# Designing a minibinder against a DUF4843 domain-containing protein

The target is a DUF4843 domain-containing protein from unclassified Bacteroidota.

Target sequence: MKQLFIYILLLFMTVACKKIDKLTHFYLNYQTRVTIEQTDISGISFDVRSSIIPTNSDSIFTAQHTSADHVNQIILKQVSLFIVNTDSIQPGTIQSIEIYVLGEGSSDKLIAWTYHITNEMYAPFILSTTTDDLIDYLKKPQIQYRIHGELSGDQVFNIILNIETQYFSSATIVSER

Starting binder: MSEEYYEEYQEIVDEAENDPDADPEELFKRAQDLWQKHFEDITDIEEILDYQEQHRDLFRLIQEHDQ

Here is the predicted structure of the unmutated complex.
Amino acid sequence: MKQLFIYILLLFMTVACKKIDKLTHFYLNYQTRVTIEQTDISGISFDVRSSIIPTNSDSIFTAQHTSADHVNQIILKQVSLFIVNTDSIQPGTIQSIEIYVLGEGSSDKLIAWTYHITNEMYAPFILSTTTDDLIDYLKKPQIQYRIHGELSGDQVFNIILNIETQYFSSATIVSER
Amino acid sequence: MSEEYYEEYQEIVDEAENDPDADPEELFKRAQDLWQKHFEDITDIEEILDYQEQHRDLFRLIQEHDQ
């Protein structure tokens, strides 16, 4: 009885001492500029695509002592934007913004939005963001954004947006030997 | 999240819900300033997700007041 109890206790302690995998946390940051031209506007709506953005994810994962297969999640921490050409574009010109990330062979995913933009467009404006895991998009070598929005009225000048996206990743460190 | 954050958050909510004369543009500015002050330094995933939900709820509430 006592010896069996001791063996059970020792077995329990060995199970409780299992290794805990080490985690690393790191950012993936991207900046792009998008031009809304008059030919992109239908009524008050516009729909444009960013340039293709290299993620550099594999290099970043390697530098963090991890790999794509050991990334646990990637969330969008922050999206901000501002109008670059403020001399030509007055505050309140843009009424709403929706930002989608484009998937290779999958549907576009809405990741950030606002349906009110403050009258002061000179400082970065922070958007509402999805809480969804974006690992399947960010582990790929390239991403691209689609920006859909509405203007407050007719616009005669191009609109240049600066868009900054910050992703936060949690990954398991791969043993180095 | 700090006590200061929750106090200002609640003040914005109270005005959006209870003051029909509150200026929606000022409420949006206060919400943006609150977010800028407190959000950038957060590095915990669960806390980041909580802030994202609060940002969406606050902006939606202010937008509904603007109606």

All structures and effects of sequence changes described here are computer predictions, not measurements.

## The start of helix 3 and the loop before it

The first variant combines Phe28Leu, Thr43Val, Ile45Ser and Ile48Asp. Binder Phe28 rests against target His116, Thr43 grazes target Tyr27 and Phe168, and both isoleucines lie against target Ile75 and Phe168. Predicted affinity falls, so the starting design remains the incumbent. The binder shifts pose, and although Val43 reaches Phe168, neither Ser45 nor Asp48 holds a contact. Polar side chains probably suit this hydrophobic patch poorly.

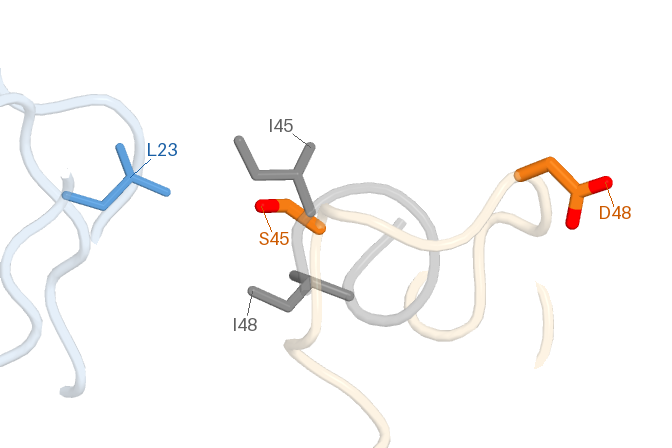
Ile45Ser and Ile48Asp near target Leu23, with the old binder laid onto the new pose (old side chains gray, new orange, target blue). Only one of the repeated predictions is pictured each time, with dashes for its possible hydrogen bonds; the description keeps to bonds found in a majority of the models.

## Helix 3 opposite target Trp113 and Thr129

Next come Glu40Lys and Arg56Tyr. The backbone of loop residue Glu40 hydrogen-bonds to target Lys77, while Arg56 leans on target Trp113 and Ser128. This variant ranks lower. Tyr56 keeps only Trp113, Lys40 loses its hold, and binder Gln63 stops resting against target Tyr115. Repulsion between Lys40 and Lys77 may contribute.

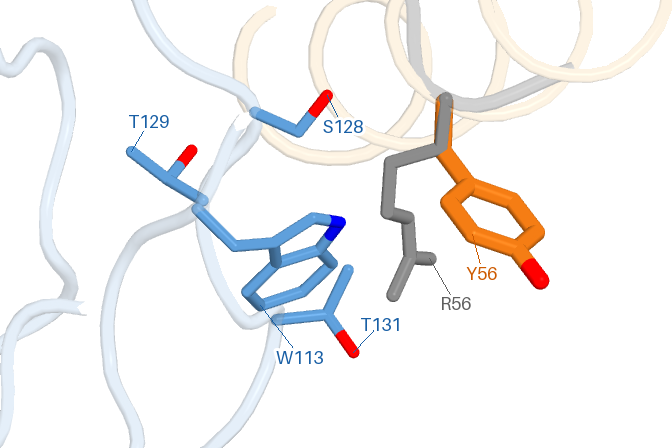
Arg56Tyr with target Trp113, Ser128, Thr129 and Thr131.

Gln52Met is paired with Arg56Lys, again replacing the arginine beside target Trp113. Gln52, in helix 3, hydrogen-bonds to the target's Leu76 backbone and Thr129. Predicted affinity drops sharply, and no reliable binding arrangement emerges. Methionine cannot reproduce the amide's hydrogen bonds, which is one plausible cause.

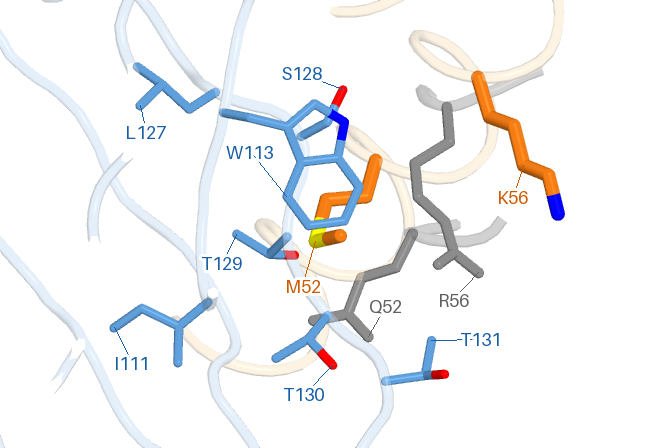
Gln52Met and Arg56Lys laid onto the incumbent's pose, near target Trp113 and Leu127 through Thr131.

Gln52Met returns alongside Phe28Leu, Gln32Met and Ile42Glu. Besides the contacts of Gln52 and Phe28, this involves Gln32, which hydrogen-bonds to the target's Ile126 backbone, and Ile42, whose backbone bonds to target Lys77. The combination is expected to hurt badly. The binder cannot be placed with confidence, perhaps because both glutamines lose their polar tips.

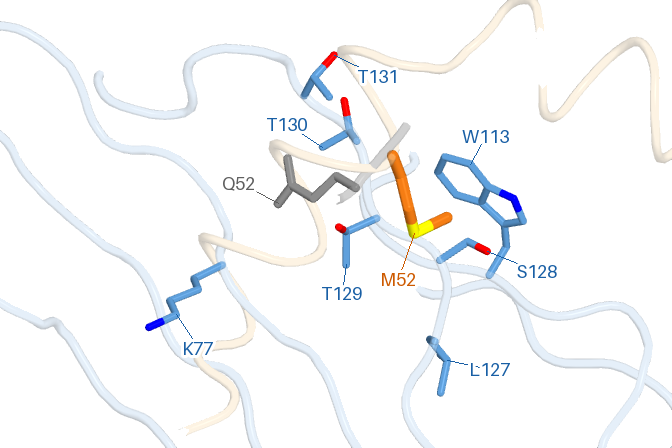
Gln52Met laid onto the incumbent's pose, near target Lys77, Trp113 and Thr129.

Lys29Arg and Arg56Asp follow. Lys29, in helix 2, forms a salt bridge with target Glu120, and Arg56 still lies against target Trp113 and Ser128. Predicted affinity rises, making this the incumbent. Arg29 has no lasting contact, but Asp56 hydrogen-bonds to both Trp113 and Ser128. A short carboxylate is a good acceptor for indole and hydroxyl groups, so it is the likelier source of the gain, though it is not tested alone.

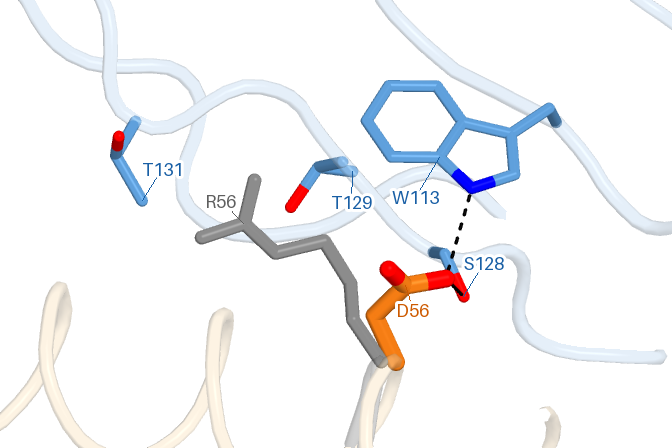
Arg56Asp with target Trp113, Ser128, Thr129 and Thr131.

## Around target His116 and Phe125

Another variant carries Glu25Asp, Phe28Met, Phe59Met and Gln63Glu. Glu25 and Phe28 in helix 2 both touch target His116, while in helix 3 Phe59 meets target Phe125 and Gln63 meets target Tyr115. It ranks higher, and all four replacements carry forward. Asp25 hydrogen-bonds to His116 and target Asn119, Met28 spans His116 and Phe125, and Met59 keeps Phe125. Glu63 and binder Asp66 now reach His116 too. Enclosing the histidine with acids and a flexible methionine may explain the result.

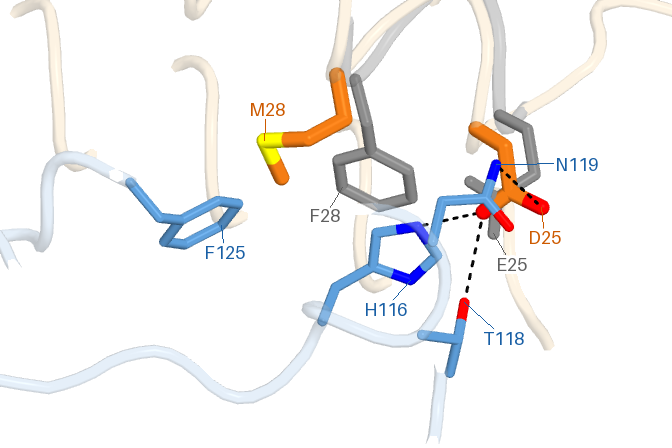
Glu25Asp and Phe28Met with target His116, Thr118, Asn119 and Phe125.

Asp25Thr, Met28Asn, Gln32Val and His55Leu are then tried together. Asp25 and Met28 flank target His116, Gln32 bonds to the target's Ile126 backbone, and His55 only skims target Ile126 through Ser128. Predicted affinity is far lower, with no dependable complex. Losing an acid, a hydrophobic contact and a backbone hydrogen bond together could account for it.

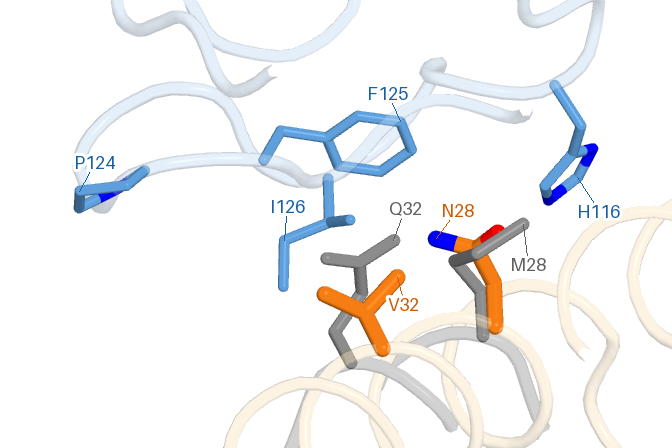
Met28Asn and Gln32Val laid onto the incumbent's pose, near target His116, Pro124, Phe125 and Ile126.

## Along target Ile75 to Gln78 and the neighboring strands

Ile42Trp, Gln52Ile and Asp66Thr replace residues that hydrogen-bond to the target at Lys77, at Leu76 and Thr129, and at His116, respectively. The variant ranks far lower and has no convincing placement. A nonpolar residue at 52 is again a suspect, although the bulky tryptophan could also disturb the loop.

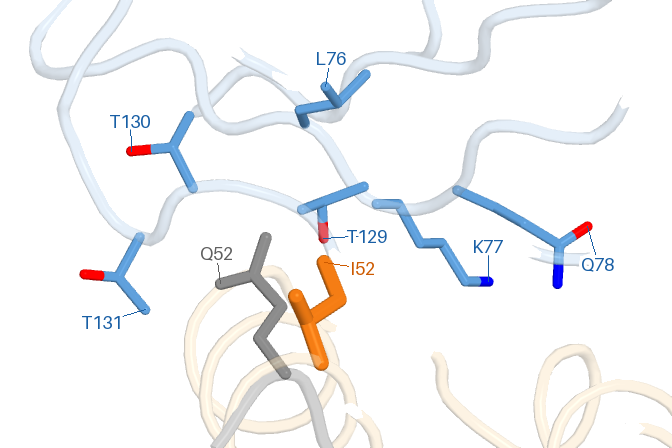
Gln52Ile laid onto the incumbent's pose, near target Leu76, Lys77 and Thr129.

Phe39Asp, Thr43Val and Asp56Ser come next. In the binder's loop, Phe39 covers target Lys77 and Gln78, and Thr43 brushes target Phe168. Asp56 bonds to target Trp113 and Ser128. These replacements are expected to hurt. Asp39 and Ser56 make only glancing contact, and binder Ile42 loses its backbone bond to Lys77. Both smaller side chains seem to fall short of their partners.

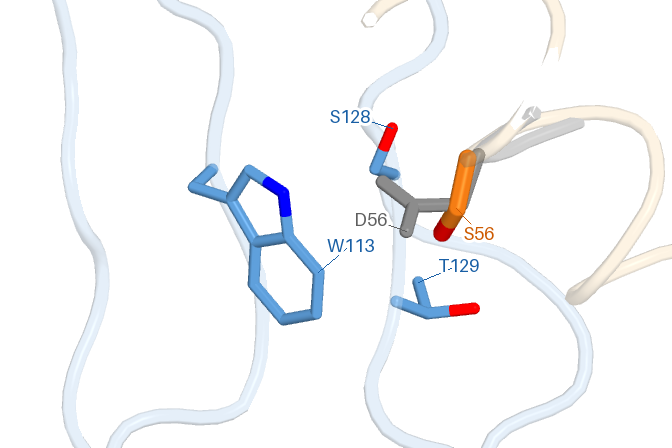
Asp56Ser with target Trp113, Ser128 and Thr129.

Pro24Asn, Asp25Ser, Gln52Leu and His55Asn span two helices. Pro24 and Asp25 contact target His116, Gln52 bonds to target Leu76 and Thr129, and His55 sits loosely by target Ser128. Predicted affinity falls steeply, and the binding mode is unresolved. This fits a need for hydrogen bonding at 52, but the other replacements may share the blame.

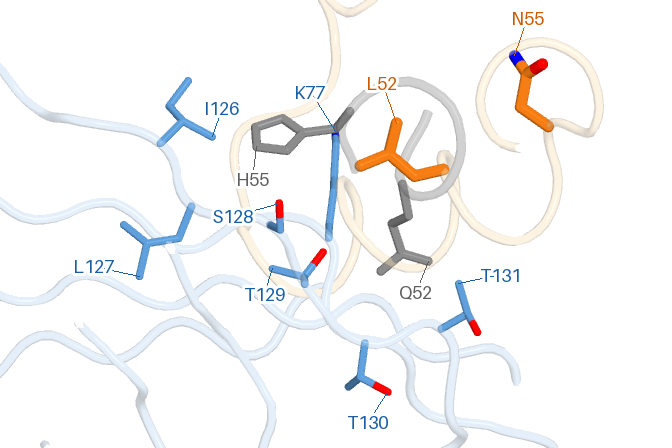
Gln52Leu and His55Asn laid onto the incumbent's pose, near target Lys77 and Ile126 through Thr131.

Asp25Glu lengthens the acid bonded to target His116 and Asn119, while Ile48His replaces a residue nestled against target Ile75, Lys77 and Phe168. The pair ranks much lower. Glu25 touches only target Thr118. His48 leaves Ile75 and bonds to the target's Leu76 backbone, which binder Gln52 gives up, and binder Asp56 loses its bond to target Trp113. Histidine may be competing with Gln52, and a new salt bridge from binder Arg29 to target Glu120 does not compensate.

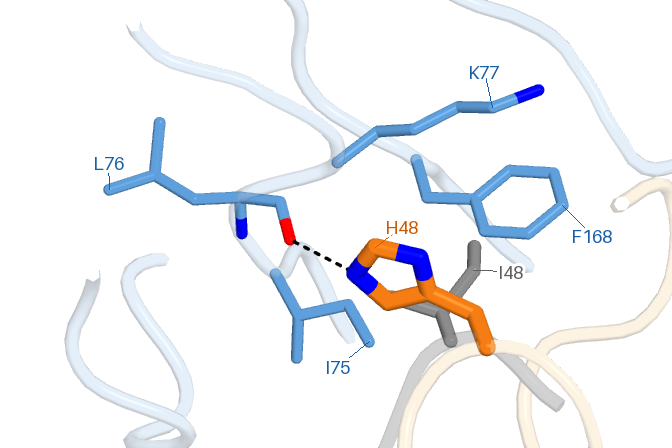
Ile48His with target Ile75, Leu76, Lys77 and Phe168.

Asp44Gly changes a loop residue with no stable target contact, and Gln52His changes the partner of target Leu76 and Thr129. Predicted affinity is about unchanged, and the incumbent stays. His52 preserves both hydrogen bonds, which probably explains why it is tolerated where Met, Ile and Leu accompany large losses. Binder His55 gains a bond to target Ser128, while Asp56 loses its hydrogen bonds and Asp25 loses the one to target Asn119.

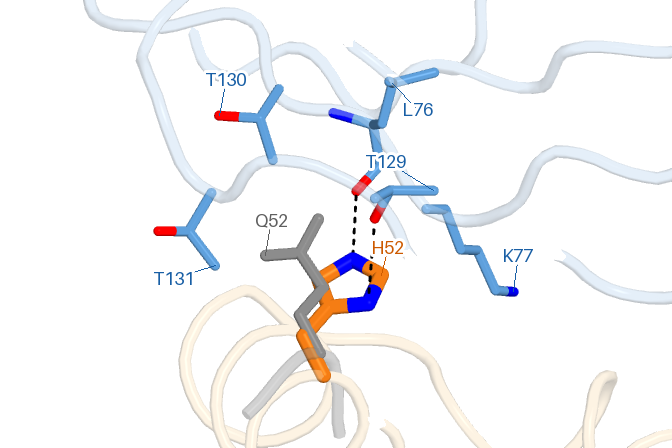
Gln52His with target Leu76, Lys77 and Thr129 through Thr131.

## Target Ile126 and the loop at Glu120

His55Phe is made alone, at a helix 3 position that just grazes target Ile126, Leu127 and Ser128. Predicted affinity is higher, and Phe55 joins the incumbent. The ring now settles against that stretch of strand, probably burying nonpolar surface that histidine covers poorly.

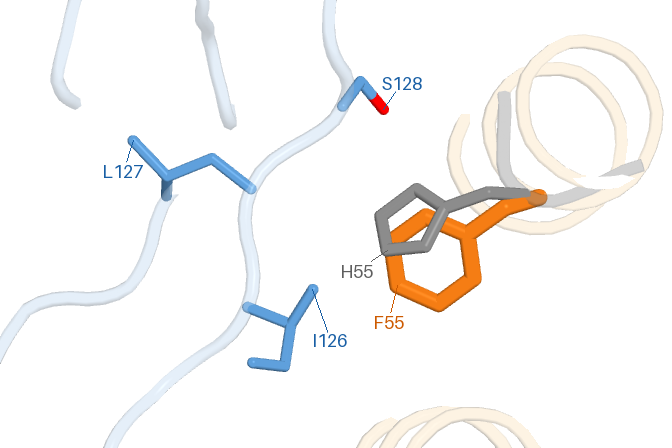
His55Phe with target Ile126, Leu127 and Ser128.

Arg29Glu reverses the charge of a helix 2 residue that has no persistent target contact. The variant ranks about level, and Arg29 stays. Glu29 sits near the like-charged target Glu120 without evident cost, suggesting that charge matters little here.

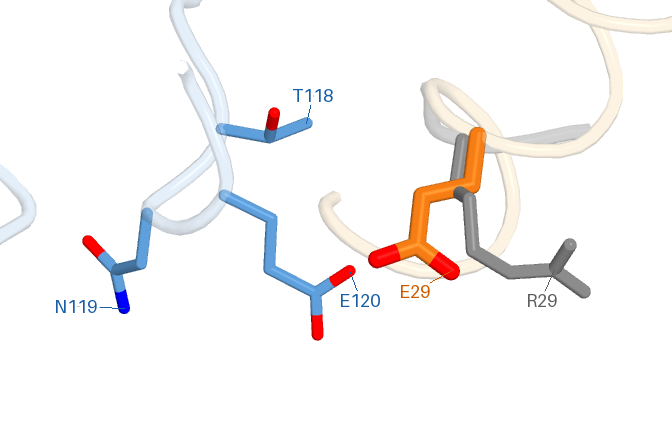
Arg29Glu with target Thr118, Asn119 and Glu120.

## Toward target Gln73, and the flanking contacts

Asp44Glu, Leu49Lys and Asp66Ala arrive together. Asp44 has no regular partner, Leu49 lies against target Ile75 and Thr131, and Asp66 hydrogen-bonds to target His116. The set is expected to help and becomes the incumbent. Lys49 keeps leucine's contacts and adds a hydrogen bond to target Gln73. Ala66 still touches His116, and Glu44 remains free. Lysine's nonpolar stem and polar tip offer a plausible, though unisolated, explanation.

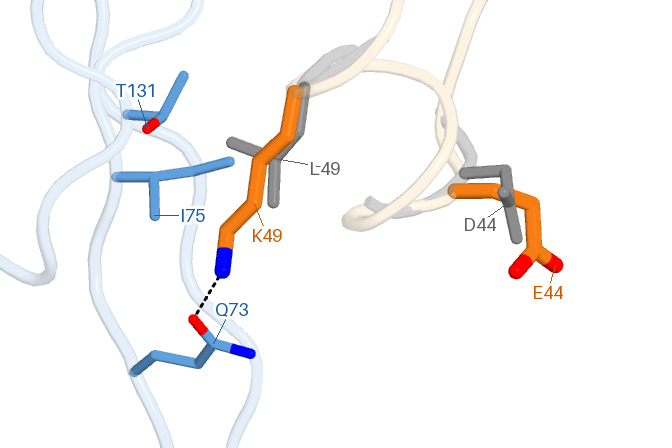
Leu49Lys and Asp44Glu with target Gln73, Ile75 and Thr131.

Gln32Asn, Phe39Leu and Asp56Pro alter residues that meet the target at Phe125 and Ile126, at Lys77, and at Trp113 and Ser128, respectively. Predicted affinity is much lower. Asn32 and Leu39 retain their partners, but Pro56 only brushes Ser128. Binder Asp25 also loses its bond to target His116, and binder Trp35 its bond to target Gln78. Proline is the leading suspect, since it removes the carboxylate and tends to distort helices.

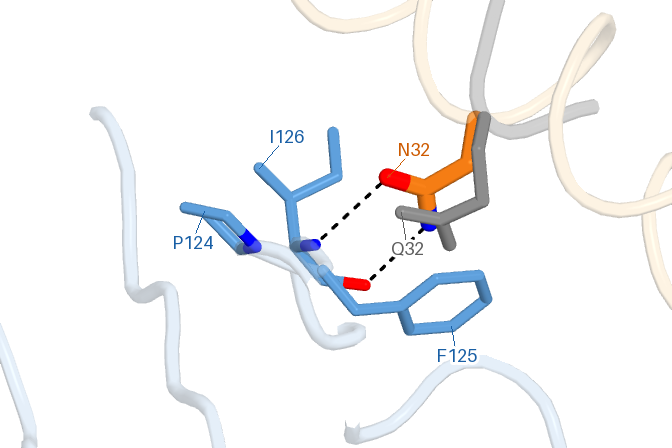
Gln32Asn with target Pro124, Phe125 and Ile126.

## The whole interface

The best design overall is the incumbent completed by Asp44Glu, Leu49Lys and Asp66Ala. It ranks far higher than the start, with a confidently predicted interface.

Final binder: MSEEYYEEYQEIVDEAENDPDADPDELMRRAQDLWQKHFEDITEIEEIKDYQEQFDDLMRLIEEHAQ

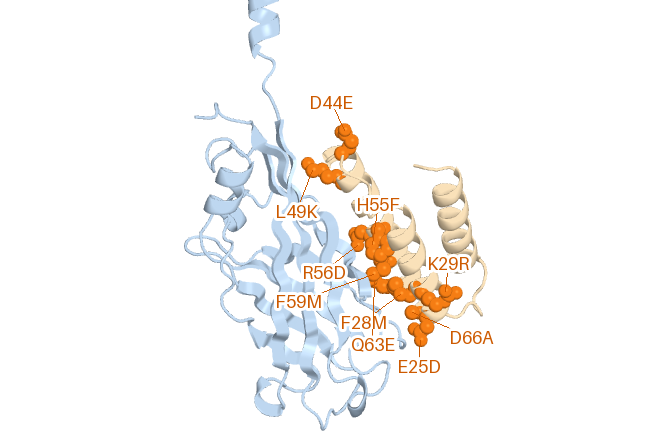
The final complex, with the target pale blue, the binder pale orange and side chains that differ from the start as orange spheres.

In helix 3, the predictions favor hydrophobic Ile45 and Ile48 over target Ile75 and Phe168, with Lys49 reaching target Gln73. Position 52 appears to need a hydrogen-bonding side chain, Gln or His, for the target's Leu76 backbone and Thr129. Phe55 against target Ile126 is the only gain traced to a single replacement. At 56, Asp is favored beside target Trp113 and Ser128.

Elsewhere, the favored design has Asp25 and Met28 around target His116, Met59 against target Phe125, and Gln32 bonded to the target's Ile126 backbone. Its loop offers Phe39 and backbone hydrogen bonds to target Lys77. Positions 29 and 44 look permissive.

The predictions argue against nonpolar residues at 52, polar ones at 45 and 48, and proline at 56, bearing in mind that each was tested only alongside other replacements.